# Refining a nanobody against a clostridial HEPN domain protein

The target is a HEPN domain-containing protein from Clostridia, and the sequence used here may represent one domain of it. The site is a helical surface where methionine, leucine and phenylalanine side chains lie among charged glutamates, arginines and lysines.

Target sequence: MSRKLIERRIEKAESTFMEGLRLFEMGYYNGAVNRFYYAAFHGMRAVLATKELDSSKHSGVISLFNRYFIKPGLISKRASKTVTKLFSERSHADYDDFKVFHRAEVEKLKEDVREFLKEIKDVISEQI

Starting nanobody (VHH) sequence: EVQLVESGGGLVQAGGSLRLFCAASGFTDLFSFIAWLRQAPGKRREWVADIYSLGGTVYADSVKDRFTISRDNAKNTVSLQMNSLKPEDTAIYFCARIDVLYVDPSLPPEEFKAYWGQGTQVTVSS

Predicted starting complex, target first:
């Protein structure tokens, strides 16, 4: 049962990342940033499910992820920085009517999330 | 060993329908992502539709509402139902298992980390 939940969340992370890639290629950078955040978010929920952890709030998910995976060293501190950056950039993409994201900064976010999800999948393989 | 084999291509008149099949074997992981792509003469290979193992689907705008991708896990097949075909749908159609985390939009799709079938020709006459 928890294996199916983990698999569903990974599938959501990957499909959401693919949506981000498509938006990025079309030049829809605010939308791409939003998709990259949610891809990482679903990845965090997938790895939390390996320890039967969850939260109804985004900040709770991030807090649990930091506490149970980053702090013990199971996932790199680079991943923690990626999550922090994405949370900030997602807020700007969603709620800052005047924020303009440029290709170069979104491309860097894209690569950070790609590496984040690769690490998530590796950790999940080790936990199962 | 991982293998993908396409079938169902052929010649069809505009407005007609065709159903393509992709037989997949050798896949043991749970994160399968199967896509249909196509390549018209002199053009880049382009994404058409994709499907995840749990049934989620995405379509290119040019084929939305005309094409339907579906999956039969018992038979290890993915199919593409193509309705209301147009001459611009003429192409070699490929199925592929693509690793999404290695997709790079700045590269041609044929350079992605993927297992590719040999392709099946679809020709739509006017």
């Amino acid at each position: 049962m928890s294996r199916k939940l983990i698999e569903r969340r990974i599938e959501k992370a990957e499909s959401t990342f693919m949506e981000g890639l498509r938006l990025f290629e079309m030049g829809y950078y605010n939308g791409a940033v939003n998709r990259f955040y949610y891809a990482a978010f679903h990845g965090m929920r997938a790895v939390l499910a390996t320890k039967e952890l969850d939260s109804s709030k985004h900040s709770g998910v991030i807090s649990l992820f930091n506490r149970y995976f980053i702090k013990p060293g199971l996932i790199s501190k680079r991943a923690s920085k990626t999550v922090t950056k994405l949370f900030s950039e997602r807020s700007h993409a969603d709620y800052d009517d005047f924020k303009v994201f440029h290709r170069a900064e979104v491309e860097k976010l894209k690569e950070d999330v790609r590496e984040f999800l690769k690490e998530i999948k590796d950790v999940i393989s080790e936990q199962i | 060993e991982v293998q993908l084999v396409e079938s169902g291509g052929g010649l069809v008149q505009a407005g007609g329908s065709l159903r393509l099949f992709c037989a997949a074997s050798g896949f043991t992981d749970l994160f399968s992502f199967i896509a249909w792509l196509r390549q018209a003469p002199g053009k880049r290979r382009e994404w058409v539709a994709d499907i995840y193992s749990l049934g989620g689907t995405v379509y290119a705008d040019s084929v939305k509402d005309r094409f339907t991708i579906s999956r039969d896990n018992a038979k290890n097949t993915v199919s593409l139902q193509m309705n209301s075909l147009k001459p611009e749908d003429t192409a070699i159609y490929f199925c592929a298992r693509i690793d999404v985390l290695y997709v790079d939009p700045s590269l041609p799709p044929e350079e992605f980390k993927a297992y590719w079938g040999q392709g099946t020709q679809v020709t739509v006459s006017s």

All structures and effects on binding described here come from calculation, not experiment. Residues are numbered sequentially along each chain, without an antibody numbering scheme. Every change is made in the nanobody, whose binding loops are CDR1, CDR2 and CDR3, and each candidate is compared with the parent sequence, meaning the best design so far.

## Candidate 1

The changes p.Leu30Ile and p.Leu101Val alter CDR1 and CDR3. Leu30 rests against target Glu7, while Leu101 contacts target Phe17, Leu117, Lys118 and Lys121 and makes a backbone hydrogen bond to target Arg114.

The candidate is predicted to bind more weakly, and no reliable pose emerges. Valine may be too short to fill the space leucine occupies, although either change could be responsible.

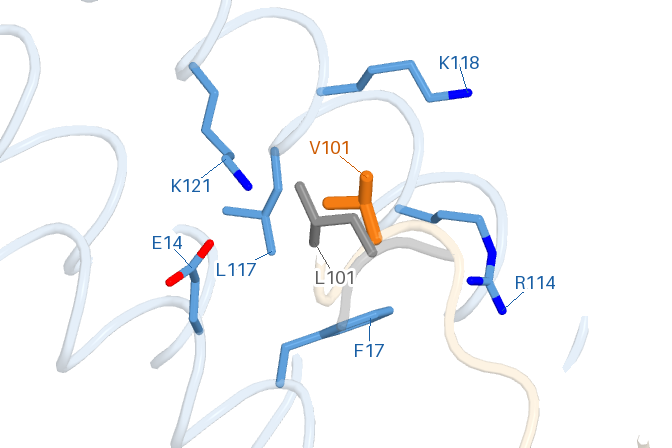
The p.Leu101Val change near target Phe17, Leu117 and Lys118, with the old side chain gray, the new one orange and target residues blue. Here and below, any dashes link polar atoms that lie close in one sampled model; the text counts only contacts that most of the models share.

## Candidate 2

Here p.Leu30Val shortens the side chain touching target Glu7, and p.Leu101Phe enlarges the one touching target Phe17 and Leu117.

Predicted binding is much weaker, and the nanobody cannot be placed with confidence. A rigid ring may fit poorly at position 101 despite being hydrophobic, but its effect is not isolated.

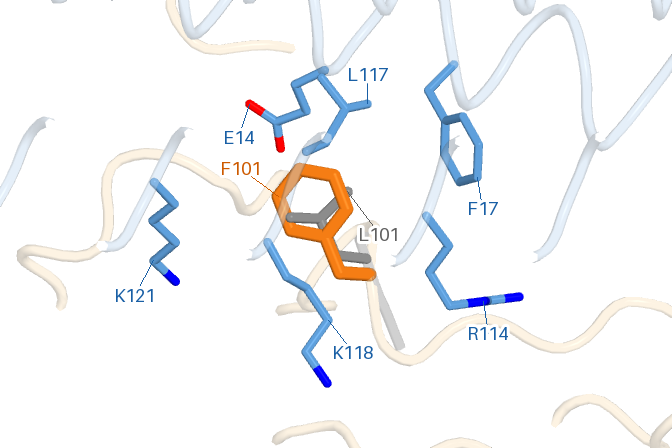
The p.Leu101Phe change beside target Phe17, Leu117 and Lys118.

## Candidate 3

This candidate pairs p.Phe31Trp with p.Leu101Ser. Phe31 in CDR1 contacts target Glu7, Ile10 and Lys121, and Leu101 covers target Phe17 and Leu117.

It is predicted to bind far more weakly, with no dependable pose. Serine would probably leave that hydrophobic patch uncovered, and tryptophan's bulk may add to the cost.

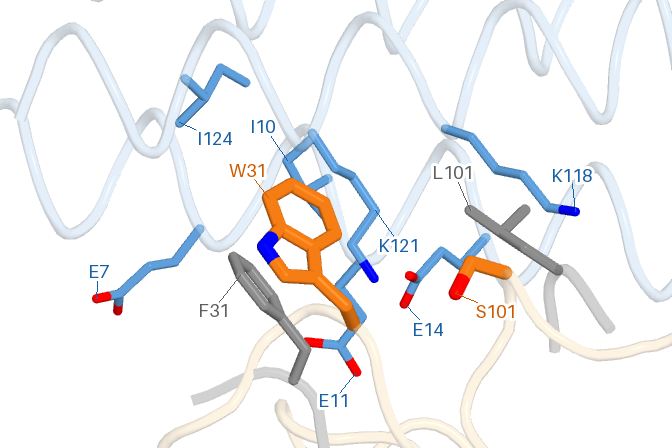
The p.Phe31Trp and p.Leu101Ser changes, overlaid on the parent pose near target Glu7, Ile10 and Lys121.

## Candidate 4

In CDR3, p.Pro105Leu replaces a proline lying against target Leu21 and Glu25.

The result is predicted to bind more tightly and becomes the parent sequence. Leu105 keeps both contacts and also reaches target Met18 and Arg22, while nanobody Leu30 now meets target Ile128. Leucine probably covers more of the helix than the compact proline ring can, including the nonpolar stems of charged side chains.

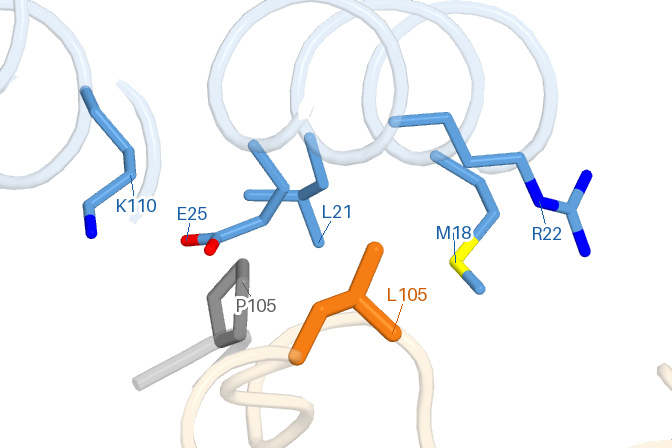
The p.Pro105Leu change among target Met18, Leu21, Arg22 and Glu25.

## Candidate 5

The changes are p.Phe31Ser and p.Leu105Ile. In the parent sequence, Phe31 touches target Ile10 and Lys121, and Leu105 spans target Met18, Leu21, Arg22 and Glu25.

Much weaker binding is predicted, and the pose is uncertain. Loss of the aromatic ring or isoleucine's branching close to the backbone could each disturb packing.

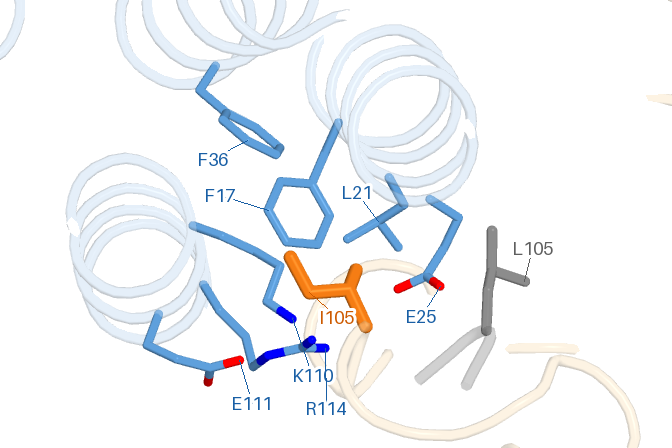
The p.Leu105Ile change, overlaid on the parent pose near target Leu21, Glu25 and Arg114.

## Candidate 6

In CDR2, p.Gly56Thr adds a side chain where glycine has no consistent target contact.

Predicted binding is essentially unchanged, so the parent sequence stays. Thr56 only grazes target Glu11, apparently too little to matter.

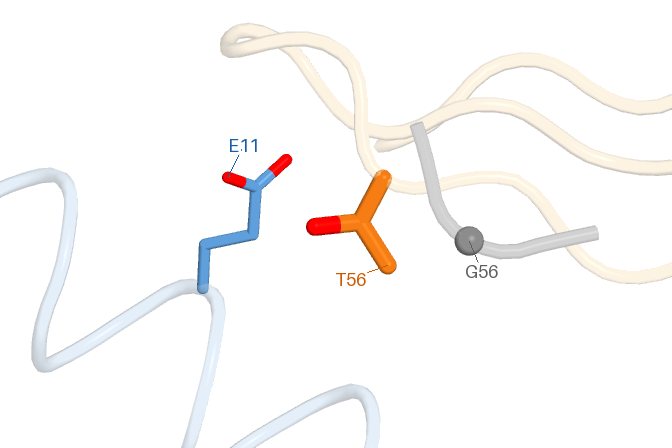
The p.Gly56Thr change beside target Glu11.

## Candidate 7

Both p.Tyr52Phe and p.Val58Tyr fall in CDR2. Tyr52 lies against target Glu14 and Ser15, whereas Val58 hardly reaches target Arg22.

This candidate is predicted to bind far more tightly, and both changes are carried forward. Phe52 contacts target Glu11 as well as Glu14 and Ser15, and Tyr58 settles against target Arg22, though nanobody Leu30 leaves target Ile128. Removing the hydroxyl may seat ring 52 better, while tyrosine offers arginine a broad aromatic surface. Either or both could explain the gain.

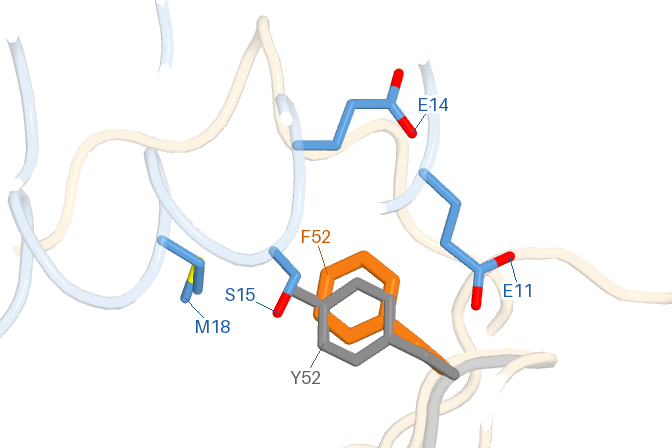
The p.Tyr52Phe change among target Glu11, Glu14 and Ser15.

## Candidate 8

Next, p.Phe52Lys replaces the ring on target Glu11, Glu14 and Ser15, and p.Tyr58Gln replaces the ring on target Arg22.

Binding is predicted to be far weaker. Lys52 contacts only target Glu11, and Gln58 has no stable partner. Nanobody Trp47 leaves target Met18, Asp50 loses its salt bridge to target Arg22, and Leu54 loses its backbone hydrogen bond to target Glu11, although Leu30 gains target Ile10, Lys121 and Ile124. A positive charge near glutamates seems unable to make up for the lost aromatic packing.

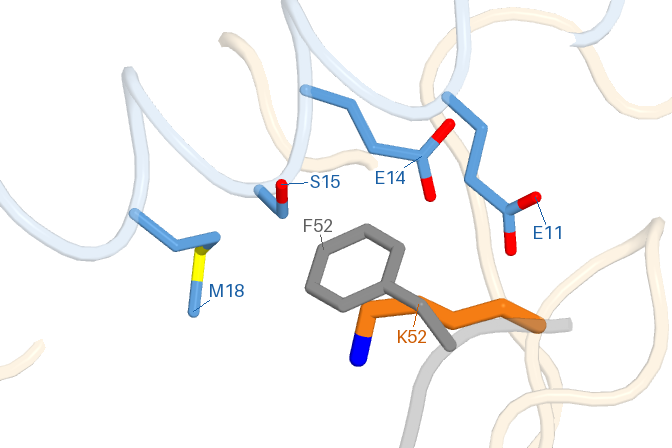
The p.Phe52Lys change near target Glu11, Glu14 and Ser15.

## Candidate 9

With p.Leu105Tyr, a ring replaces the leucine that now touches target Leu21, Arg22 and Glu25.

The candidate is predicted to bind about as tightly and is not adopted. Tyr105 keeps those contacts and hydrogen-bonds to target Arg22, but nanobody Asp104 comes close to target Glu111. Repulsion between these acids may offset the new bond.

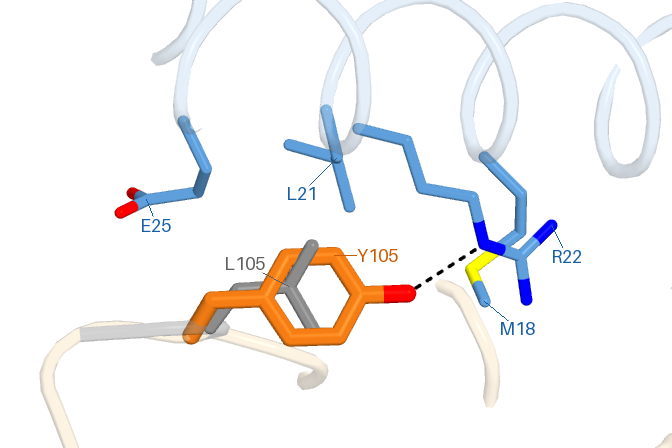
The p.Leu105Tyr change beside target Leu21, Arg22 and Glu25.

## Candidate 10

The change p.Ser53Ile replaces a CDR2 serine that hydrogen-bonds to target Glu11 through both backbone and side chain.

Little difference in binding is predicted, and serine stays. Ile53 retains the backbone bond, suggesting that the hydroxyl is dispensable.

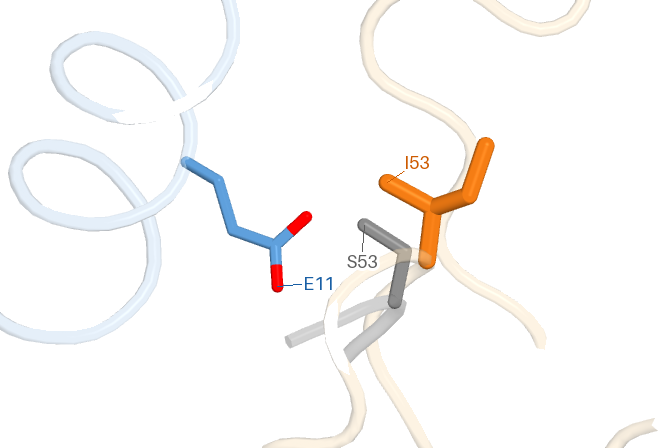
The p.Ser53Ile change next to target Glu11.

## Candidate 11

Here p.Ser53Thr accompanies p.Val100Leu. Ser53 bonds to target Glu11, and Val100 in CDR3 sits against target Glu14 and Met18.

The pair is predicted to bind much more weakly. Thr53 merely brushes target Glu11. Leu100 keeps valine's contacts, but nanobody Val103 loses target Met18 and Leu21. The longer leucine may push CDR3 outward, and the missing hydrogen bonds at position 53 may also contribute.

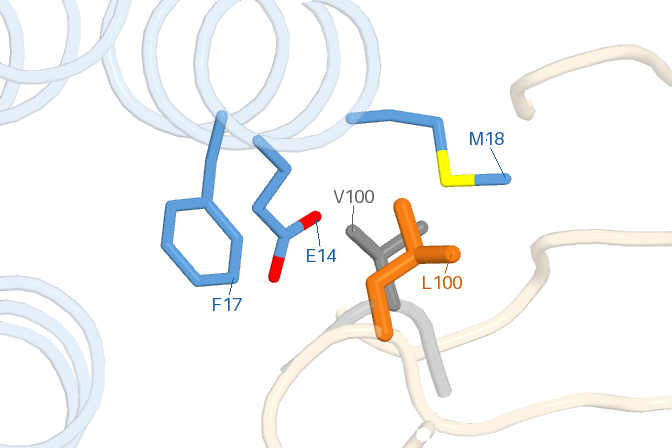
The p.Val100Leu change among target Glu14, Phe17 and Met18.

## Candidate 12

This candidate combines p.Phe31Ile and p.Gly56Thr. Neither old residue consistently touches the target in the current parent sequence.

Tighter binding is predicted, and both changes are kept. Ile31 still lacks a steady contact, but Thr56 hydrogen-bonds to target Glu11 through backbone and side chain. Since threonine made little difference in candidate 6, the intervening CDR2 changes may have positioned it better. An indirect contribution from Ile31 remains possible.

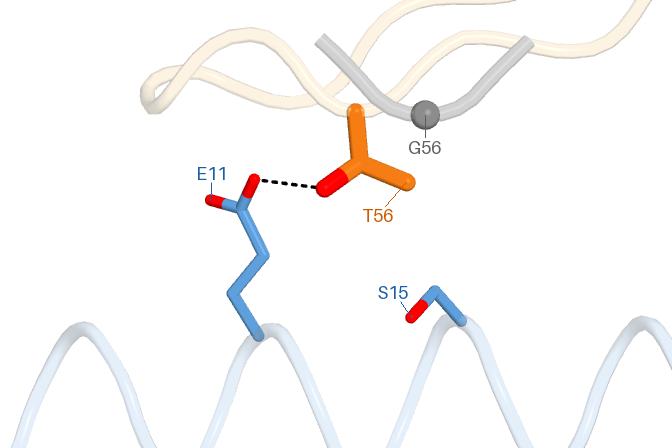
The p.Gly56Thr change near target Glu11 and Ser15.

## Candidate 13

The changes p.Phe52Arg and p.Leu105His replace the ring on target Glu11, Glu14 and Ser15 and the leucine on target Leu21, Arg22 and Glu25.

This version is predicted to bind far more weakly and has no trustworthy pose. Both positions plausibly need nonpolar packing surface, although the two effects cannot be separated.

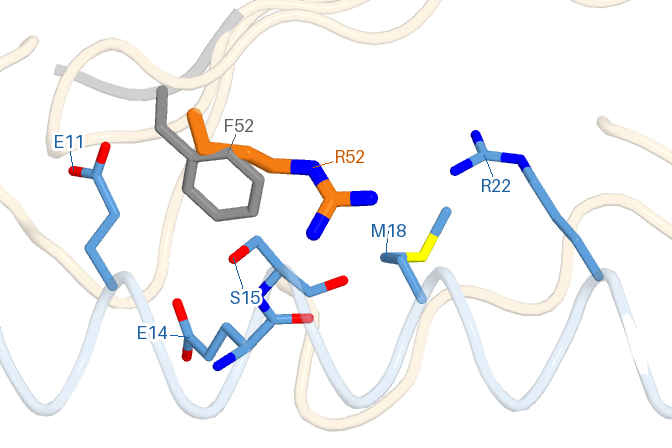
The p.Phe52Arg change, overlaid on the parent pose near target Glu11, Glu14 and Ser15.

## Candidate 14

On its own, p.Phe52Tyr restores a hydroxyl to the ring contacting target Glu11, Glu14 and Ser15.

The nanobody is predicted to bind more weakly. Tyr52 keeps these contacts, but Thr56 loses its hydrogen bonds to target Glu11. Accommodating the hydroxyl probably disturbs the neighboring part of CDR2.

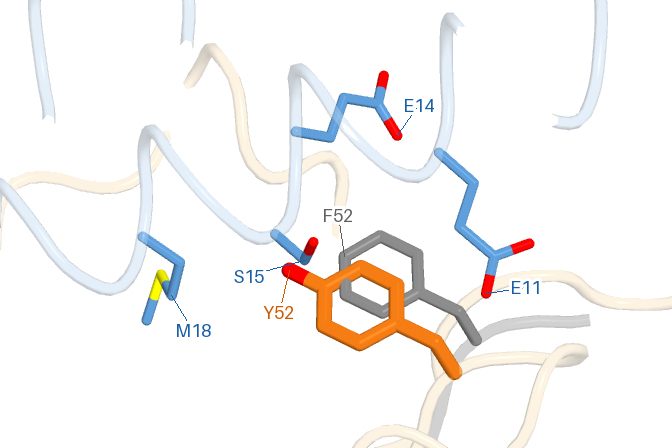
The p.Phe52Tyr change beside target Glu11, Glu14 and Ser15.

## Candidate 15

Now p.Phe52Tyr is joined by p.Leu105Tyr. Phe52 lies on target Glu11, Glu14 and Ser15, and Leu105 on target Leu21, Arg22 and Glu25.

Far weaker binding is predicted. Both tyrosines preserve the packing and add hydrogen bonds, Tyr52 to the backbone of target Ser15 and Tyr105 to target Arg22. Nanobody Asp99 also moves clear of the like-charged target Glu14, yet Thr56 again loses its bonds to target Glu11. These contacts do not explain why the decline exceeds that of candidate 14.

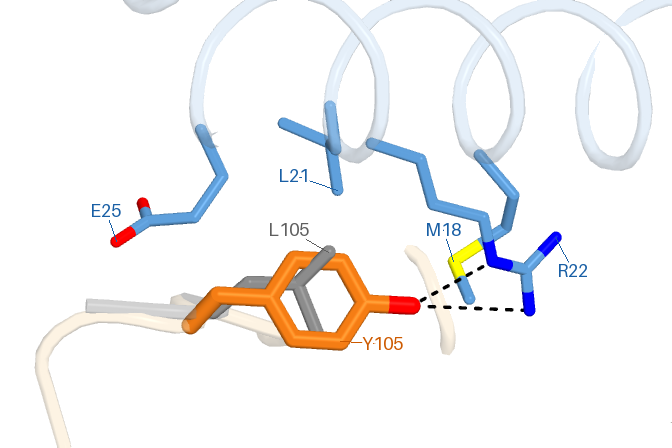
The p.Leu105Tyr change among target Met18, Leu21, Arg22 and Glu25.

## Candidate 16

In CDR3, p.Asp104Asn neutralizes an aspartate close to the negatively charged target Glu25.

Predicted binding stays about level, so the change is not kept. Asn104 lightly touches target Lys110, and nanobody Ser106 gains a hydrogen bond to target Glu25. The original repulsion presumably costs little.

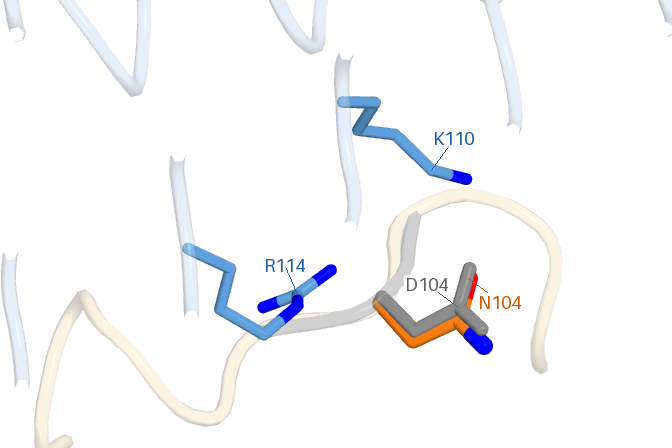
The p.Asp104Asn change near target Lys110 and Arg114.

## Candidate 17

The changes p.Leu101Glu and p.Val103Asp put acids into CDR3. Leu101 contacts target Phe17, Leu117 and Lys118, Val103 contacts target Met18 and Leu21, and both make backbone hydrogen bonds to target Arg114.

The candidate is predicted to bind much more weakly, without a reliable pose. Despite the basic residues nearby, stripping water from carboxylates to place them on hydrophobic surface is likely to be costly.

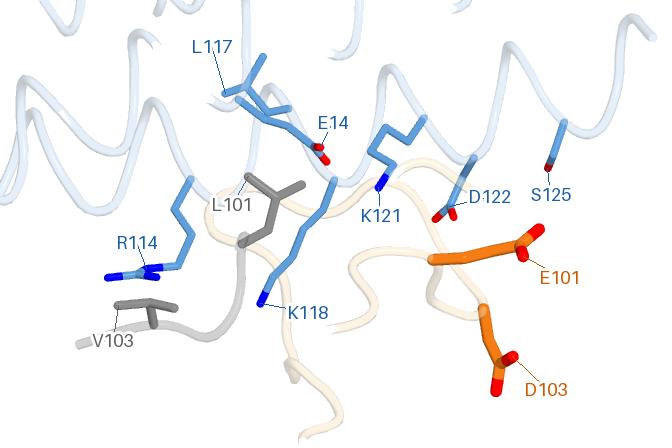
The p.Leu101Glu and p.Val103Asp changes, overlaid on the parent pose near target Arg114, Leu117 and Lys118.

## Candidate 18

With p.Phe52Asn, a small amide replaces the ring against target Glu11, Glu14 and Ser15.

Weaker binding is predicted. Asn52 only skims target Glu11 and Ser15, and nanobody Leu54 and Thr56 lose their hydrogen bonds to target Glu11, although Leu105 gains target Met18. Phenylalanine appears both to fill this space and to support the surrounding loop.

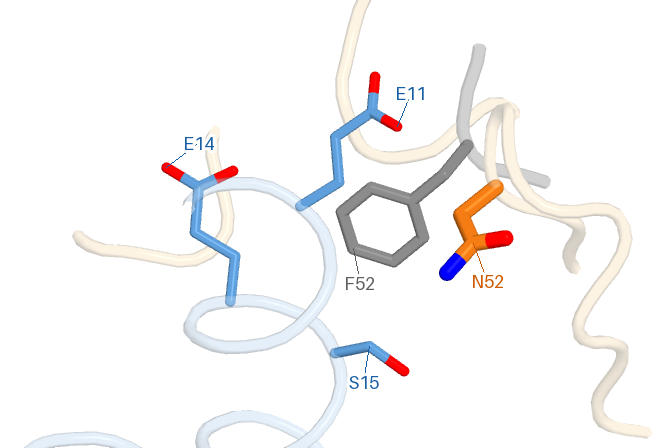
The p.Phe52Asn change near target Glu11, Glu14 and Ser15.

## What the target wants from a binder

The best design is candidate 12, which carries p.Phe31Ile, p.Tyr52Phe, p.Gly56Thr, p.Val58Tyr and p.Pro105Leu. It is predicted to bind far more tightly than the start, and its interface is modelled with confidence.

Final sequence: EVQLVESGGGLVQAGGSLRLFCAASGFTDLISFIAWLRQAPGKRREWVADIFSLGTTYYADSVKDRFTISRDNAKNTVSLQMNSLKPEDTAIYFCARIDVLYVDLSLPPEEFKAYWGQGTQVTVSS

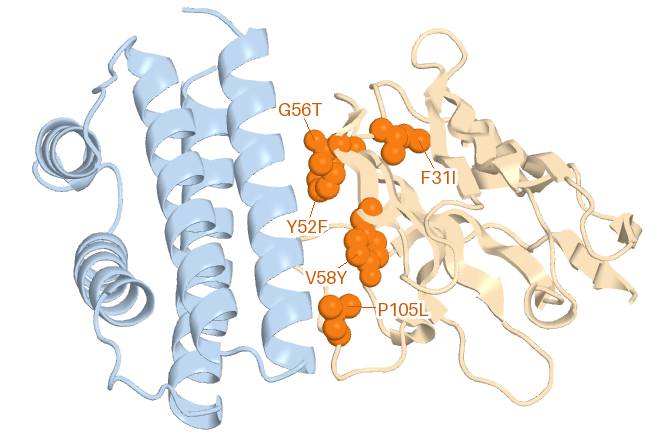
The whole final complex, with the target pale blue, the nanobody pale orange and side chains that differ from the start as orange spheres.

In CDR3, the predictions favor well-fitted hydrophobic side chains: Val100 and Val103 on target Met18, Leu101 on target Phe17 and Leu117, and Leu105 across target Leu21, Arg22 and Glu25. Backbone hydrogen bonds to target Arg114 accompany this packing. At position 105, leucine outperforms proline, and tyrosine alone offers no advantage.

In CDR2, they favor phenylalanine at position 52, with Leu54 and Thr56 hydrogen-bonding to target Glu11. The aromatic Tyr58 and acidic Asp50 both engage target Arg22, and framework Trp47 adds contact with target Met18. Isoleucine at position 53 and asparagine at 104 are tolerated.

The predictions argue against tyrosine or asparagine at position 52. They also discourage replacing Leu101, enlarging Val100 or putting charges at positions 52 and 103, although that evidence comes only from paired changes. On this highly charged surface, preserving close packing is expected to matter more than adding opposite charges or extra hydrogen bonds.